Side-chain substitutions in a minibinder against a MazZ domain-containing protein

The starting design was a largely helical minibinder of 83 residues, modelled against a dATP/dGTP diphosphohydrolase MazZ domain-containing protein. Every structure and binding effect described here was predicted by computation rather than measured.

Target sequence: MNNKIWVLTYTIGTNEGRKSRRLTCDTKAQAEMQQRVLGGEVAEYIRQQESFQVNWPEKMDVDAVLHEMRQVQNNPAAWKDLYLCGFDAESVRDPFRFVRQAHAEWSDRQFGNVGPVGPLKHLAKEANEAAEAPDDISEFADIIMLVWDATRRAGITDEQLAVAVAEKLERNKRRQWGAVKDGEPCHHLKN

Starting design: SFADDLSLAYVARRRVREIARRVLVEEEDVRELFRELARAVRRLAREGVSLEEIVRVILSRIREFFRRNAGYVRAEDAEELFN

This is the structural model for those sequences.
């Protein structure tokens, strides 16, 4: 169709942060008019020939990718970005997916092939520490990592655990509970 | 390993995004590519496929994606990308 088009690249605010958008225009003037409203950058794009192939030998080299992966693995700053995203929005649906996996690998290297009882005993101690500082998010991070470790070492999959939590929640809704006192555990009544 | 999977995703995303700034592709198509790559990596890793072969598969899929979907290229990048 057109051999030349003009593309405005701009950003919008969304519930998931700033997102990039593109608007194609038949003329530069149209793109610049939209730029005054939306901000961003205008660039000229040209139509590819029929025998197009992107010349990416360095970027598509298997050995270069493997090398860069090793560099990223050895860079602590890159790990922060990795824990929060994977390939796409699918990993954003579960913000813990990647950090749980990193934690499991670290725990195995650090502690070896141990069962769930150690993490559970440690969890008991950590729960008391967190109760003394309930405003400190790092205490909850410690707790959740110990739960993740204990359930994984017990051989419980996330799917099994999710079902068990859902079933327990529904059961708890039907139970009768003792008196509520802030700062103290509340126990269900027998039978 | 998990470290290999995450670092591959990181490197692959950066390379795809670098190319996608220079060619006209729809953002949703790029997101779908990433979802397909994630599924492929998980499946191949479960099957015990070597990391080198997983990377080769990922790069082949990226190359095919741009071959099918990039009809326009940023004019200032055309000589670099198509020569």
């Amino acid at each position: 169709m057109n051999n030349k088009i003009w593309v405005l690249t701009y950003t919008i605010g969304t519930n998931e942060g700033r997102k990039s958008r593109r608007l194609t225009c038949d003329t530069k003037a149209q793109a610049e008019m939209q730029q005054r409203v939306l901000g961003g950058e205008v660039a000229e794009y040209i139509r590819q020939q029929e025998s197009f192939q992107v010349n990416w030998p360095e970027k598509m080299d298997v050995d270069a990718v493997l090398h860069e992966m090793r560099q990223v693995q050895n860079n602590p700053a890159a790990w922060k970005d990795l824990y929060l995203c994977g390939f796409d929005a699918e990993s954003v649906r579960d913000p813990f997916r990647f950090v749980r996996q990193a934690h499991a690998e670290w725990s195995d290297r650090q502690f070896g092939n141990v069962g769930p009882v150690g993490p559970l005993k440690h969890l008991a101690k950590e729960a008391n520490e967190a109760a003394e500082a309930p405003d400190d998010i790092s205490e909850f991070a410690d707790i959740i990592m110990l739960v993740w470790d204990a359930t994984r070492r017990a051989g419980i999959t996330d799917e099994q655990l999710a079902v068990a939590v859902a079933e327990k929640l529904e059961r708890n809704k039907r139970r009768q509970w003792g008196a509520v006192k802030d700062g103290e555990p509340c126990h269900h009544l027998k039978n | 390993s998990f470290a290999d999977d995450l670092s591959l995703a990181y490197v692959a995303r950066r390379r795809v995004r670098e190319i996608a700034r220079r060619v006209l592709v729809e953002e949703e198509d790029v997101r779908e590519l990433f979802r397909e790559l994630a599924r492929a990596v998980r499946r191949l890793a479960r099957e015990g496929v070597s990391l080198e072969e997983i990377v080769r598969v990922i790069l082949s899929r990226i190359r095919e994606f741009f071959r099918r979907n990039a009809g326009y290229v940023r004019a200032e990048d055309a000589e670099e990308l198509f020569n």

The binder's first helix lay across target Met69, Leu82 and Phe87 and formed salt bridges with target Glu68 and Lys59. Its third helix covered a nonpolar patch that included target Met60, Val62, Val65 and Leu66. A short binder strand paired with the target strand around Ile46, and the last helix rested near target Phe52 and Trp56.

The first step combined Ala3→Leu, Arg21→Glu and Ala38→Arg, and was predicted to be tolerated. In the first helix, Leu3 leaned on target Gln73, giving up alanine's backbone hydrogen bond to that residue and its contact with target Trp79. Glu21 kept a backbone hydrogen bond to target Arg22 but lost one to Tyr45. In the second helix, Arg38 touched target Phe87 as alanine had. With no net gain, the starting design was retained.

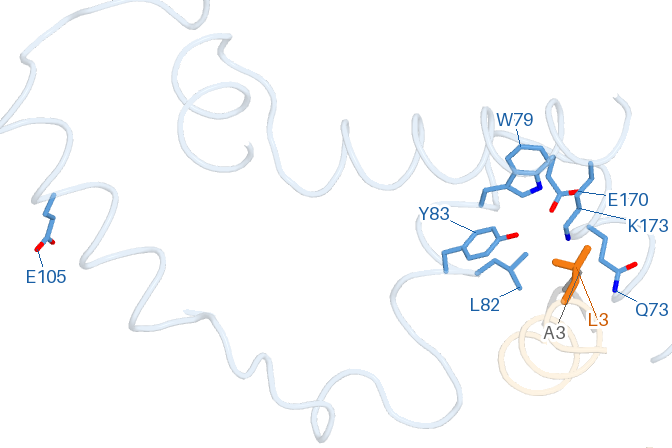
Ala3→Leu near target Gln73 and Trp79, with the old side chain gray, the new one orange and target residues blue. In every panel, a dashed line is a polar contact in that particular model; the discussion ignores those that don't recur across predictions.

Leu6→Ala, in the first helix, was also predicted to be tolerated and was not kept. Leucine had reached target Leu82, Tyr83 and Phe98, whereas alanine reached only Leu82. New salt bridges, from binder Arg13 to target Glu90 and from binder Arg42 to target Asp88, may have offset the lost packing.

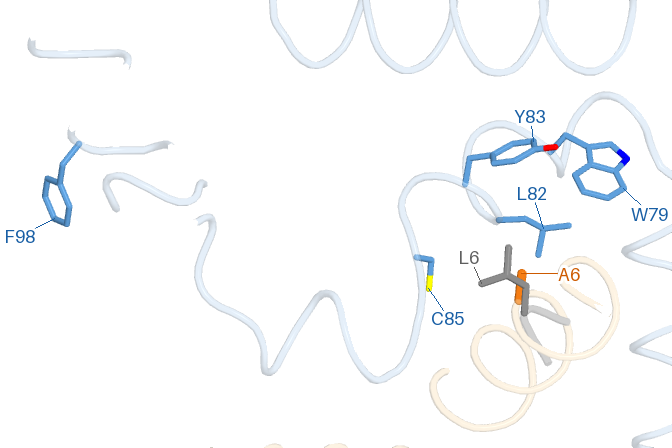
Leu6→Ala among target Leu82, Tyr83 and Phe98.

Ala3→Leu alone left the prediction essentially unchanged, so alanine stayed. The larger side chain again traded the hydrogen bond to target Gln73 and the contact with Trp79 for packing against Gln73, apparently an even exchange.

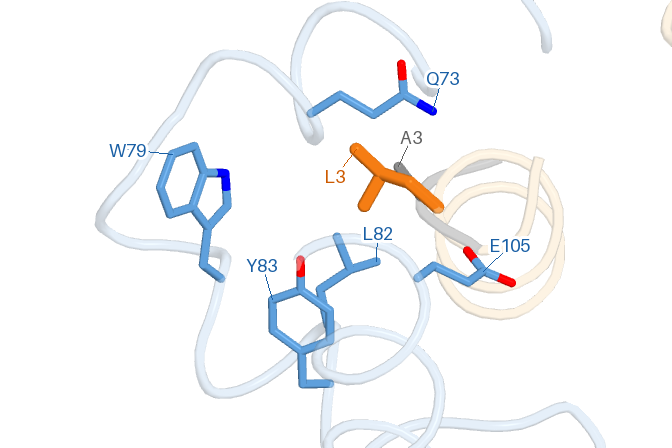
Ala3→Leu with target Gln73, Trp79 and Tyr83.

Arg21→Glu alone was predicted to be tolerated and was set aside. The hydrogen bond to target Arg22 survived, as a backbone interaction can when a side chain reverses charge. The bond to target Tyr45 disappeared, as did one between binder Leu81 and target Asn55, without evident cost.

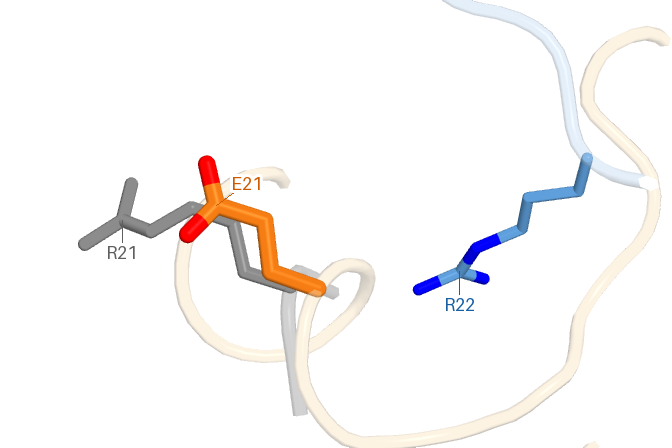
Binder Arg21→Glu beside target Arg22.

For Gly71→Ser, in the loop before the binder's strand, the predicted effect was neutral, and glycine remained. Both residues made the same main-chain hydrogen bond with target Gln48, suggesting that the loop did not need glycine's unusual flexibility.

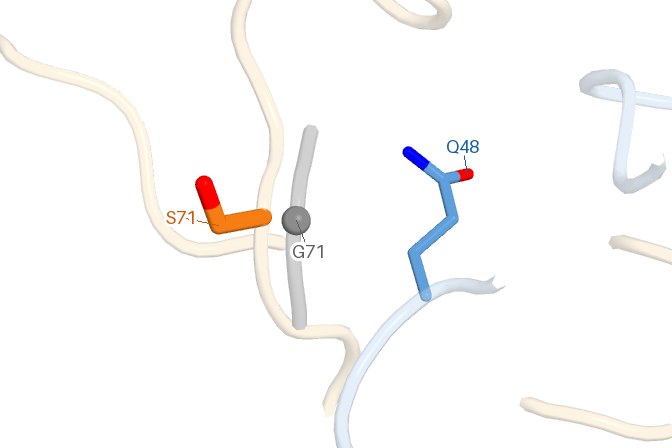
Gly71→Ser beside target Gln48.

In the last helix, Phe82→Leu was predicted to be tolerated and was not adopted. Leucine met target Gln48 and Phe52 just as phenylalanine had, so a sizeable aliphatic group seemed able to stand in for the ring.

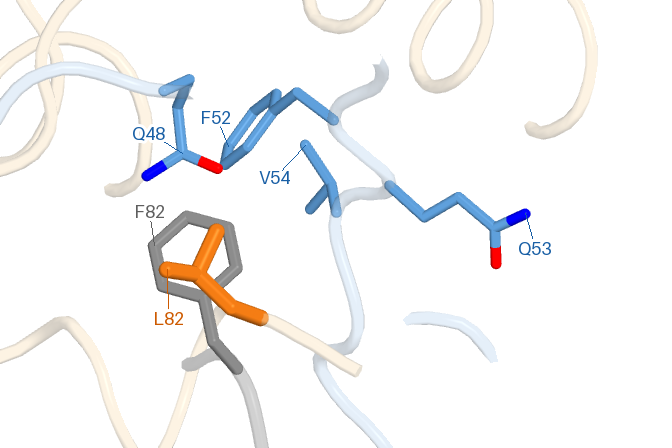
Phe82→Leu among target Gln48, Phe52, Gln53 and Val54.

The next step joined Leu6→Ala, Arg21→Glu and Ile54→Arg, a combination predicted to be advantageous, and it became the best design so far. Ala6 touched only target Leu82, Glu21 held both backbone hydrogen bonds, and position 54 in the third helix made no lasting target contact before or after. Elsewhere, binder Glu18 and Arg22 settled against target Trp56 and binder Ile19 against target Val54, while some packing around target Phe87 was lost. That shift may explain the gain, but no single substitution could be credited, since Ile54→Arg was never tried alone.

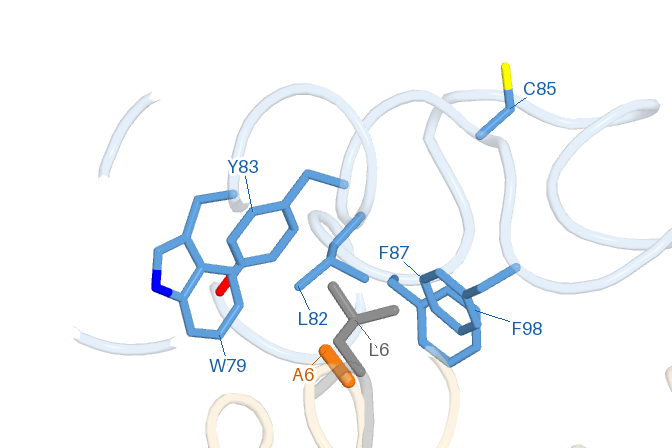
Leu6→Ala near target Leu82, Phe87 and Phe98.

On this new background, Val73→Leu in the binder's strand was predicted to be damaging and was dropped. Main-chain pairing with target Ile46 persisted, but the side chain moved from target Gln48 to Phe52, and binder Arg63 lost a hydrogen bond to the backbone of target Val54. Valine's branching close to the backbone favors strands and may have suited this site better.

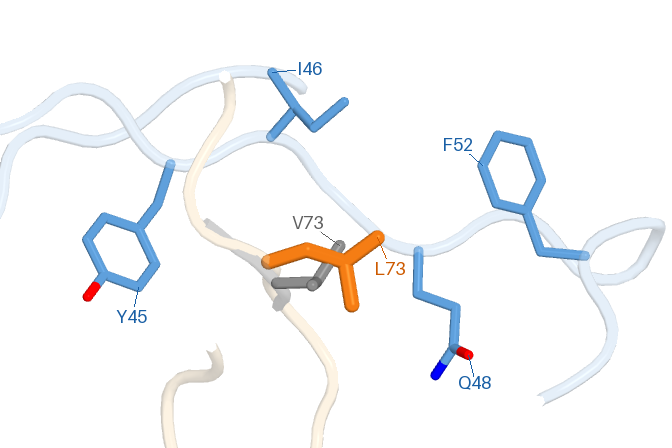
Val73→Leu with target Ile46, Gln48 and Phe52.

The reversion Glu21→Arg was damaging in the prediction, so glutamate stayed. The backbone bonds to target Arg22 and Tyr45 were unchanged, but the first helix lost its recent contacts with target Val54 and Trp56. Repulsion from target Arg22 was a possible cause. Because the two residues had performed alike in the starting design, glutamate's benefit appeared to depend on the substitutions that came with it.

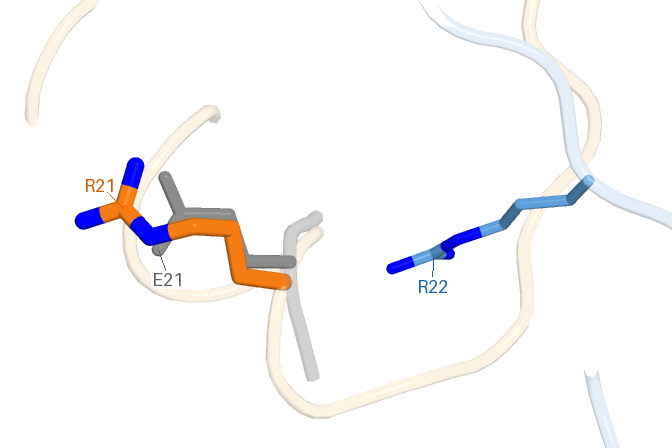
Binder Glu21→Arg beside target Arg22.

Ala38→Arg, now tried alone, was predicted to be advantageous and was carried forward into the best design so far. Alanine had only grazed target Asp88, whereas arginine lay against Phe87. Binder Ile19 also gained target Met60, and binder Val23 gained target Phe52. Arginine's long chain and flat cationic tip suit an aromatic ring. It may have restored coverage of Phe87 that alanine still supplied in the starting design, which would explain why the first step had shown no benefit.

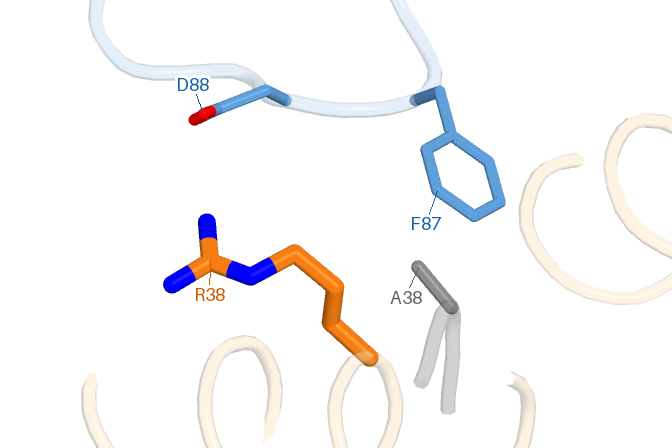
Ala38→Arg beside target Phe87 and Asp88.

Together, Glu52→Arg, Tyr72→Ile and Asn83→Asp were predicted to be severely damaging and were discarded. Arg52 in the third helix gained packing against target Val62 and Leu66 and a salt bridge with Asp63, while the terminal residue 83 remained marginal. In the strand, Ile72 kept target Ile5, Tyr45 and Arg47 but lost tyrosine's contacts with Asn2 and Ile46, including a hydrogen bond to the Asn2 backbone. Losing tyrosine's broad ring and hydroxyl was a plausible cause, though it was not isolated.

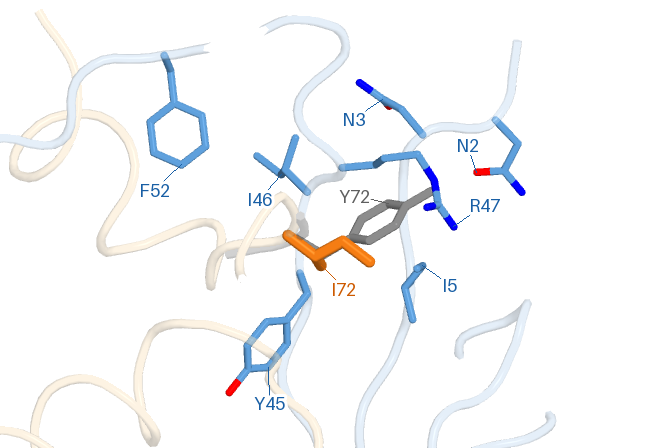
Tyr72→Ile among target Asn2, Ile5, Tyr45, Ile46 and Arg47.

Severe damage was also predicted for Ala6→Trp, Ala9→Phe and Phe82→His, and none was kept. The new rings in the first helix added packing around target Phe87. His82, however, had no stable contact, where phenylalanine had touched target Gln48, Phe52, Gln53 and Val54 and made a backbone hydrogen bond to Asn55. Since leucine had been tolerated earlier, histidine's polarity may have been the difficulty, although crowding by the other two substitutions could not be excluded.

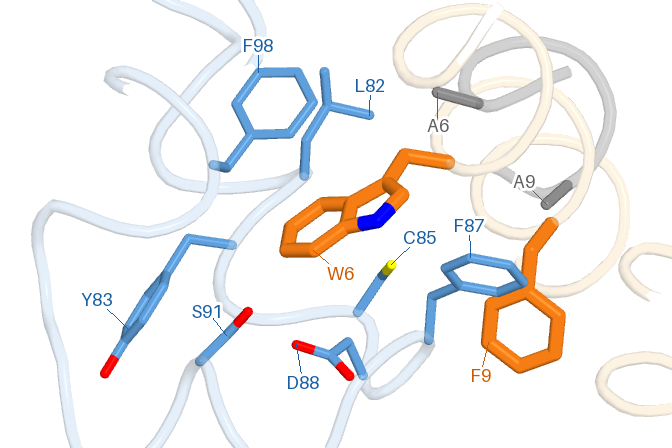
Ala6→Trp and Ala9→Phe near target Leu82, Cys85, Phe87 and Phe98.

Val11→Ile, Arg13→Met and Glu18→Ala, all in the first helix, were predicted to be damaging as a group and were rejected. Ile11 met the same target residues as valine, namely Val65, Glu68 and Met69, and position 13 stayed peripheral. Ala18 still touched target Trp56 but could not form glutamate's salt bridge with Lys59, perhaps the costliest of these changes.

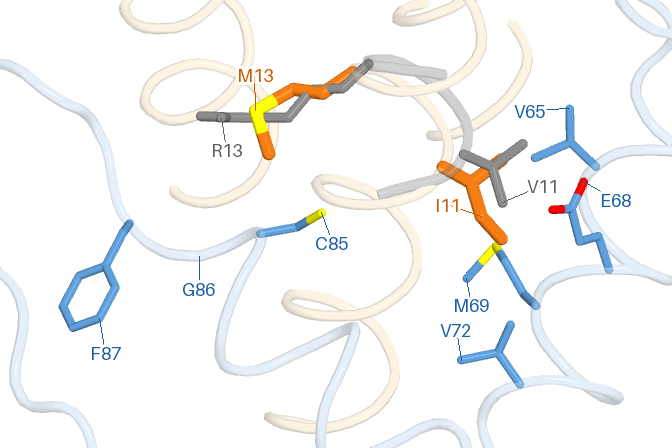
Val11→Ile and Arg13→Met with target Val65, Glu68, Met69 and Cys85.

Arg63→Lys in the third helix had a damaging predicted effect, and arginine was retained. Lysine lay against target Val54 and Met60 but lost arginine's hydrogen bonds to both backbones, and several other binder contacts with target Phe52 disappeared. As the charge was unchanged, the likely difference was the guanidinium group's ability to bridge separate carbonyls.

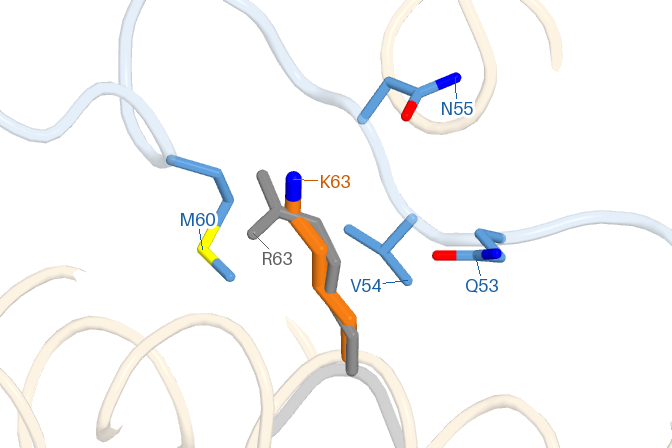
Arg63→Lys near target Val54 and Met60.

Gly71→Ser, repeated on the best design so far, was again predicted to be tolerated and was not adopted. As before, the main-chain hydrogen bond with target Gln48 held with either residue.

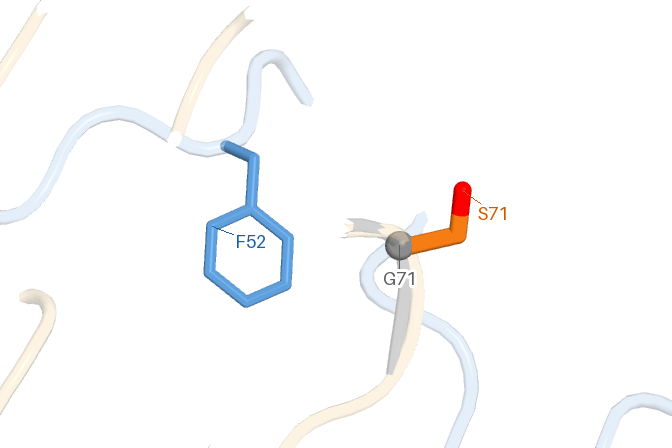
Gly71→Ser near target Phe52.

The best design overall carried Leu6→Ala, Arg21→Glu, Ala38→Arg and Ile54→Arg. It was predicted to be far better than the starting design, and its interface was modelled with confidence.

Final design: SFADDASLAYVARRRVREIAERVLVEEEDVRELFRELRRAVRRLAREGVSLEERVRVILSRIREFFRRNAGYVRAEDAEELFN

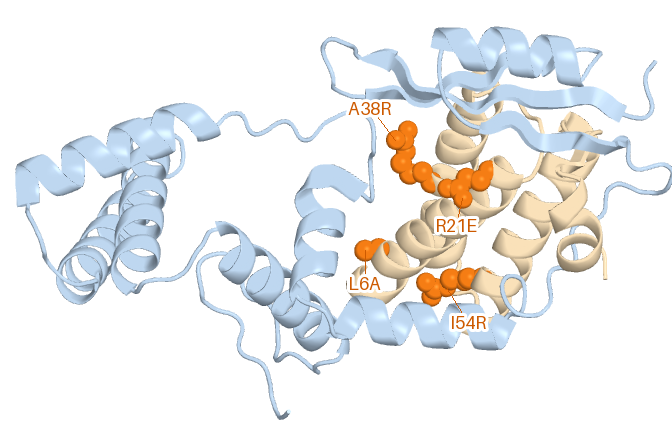
The final complex, with the target pale blue, the binder pale orange and the substituted side chains as orange spheres.

The predictions favored a binder that covered the target's helical patch around Val65 and Met69 with nonpolar residues, here Val11, Leu51, Val55 and Leu59, and paired a strand with target Ile46. Single substitutions supported arginine at binder position 38 against target Phe87, arginine at 63 for hydrogen bonds to the target backbone, valine at 73 and, in the company of Ala6 and Arg54, glutamate at 21. Grouped substitutions suggested, less firmly, tyrosine at 72, a hydrophobic side chain at 82 and an acid at 18 facing target Lys59. The choices to avoid were lysine at 63, leucine at 73 and combinations that sacrificed these anchoring interactions, even when they added contacts elsewhere.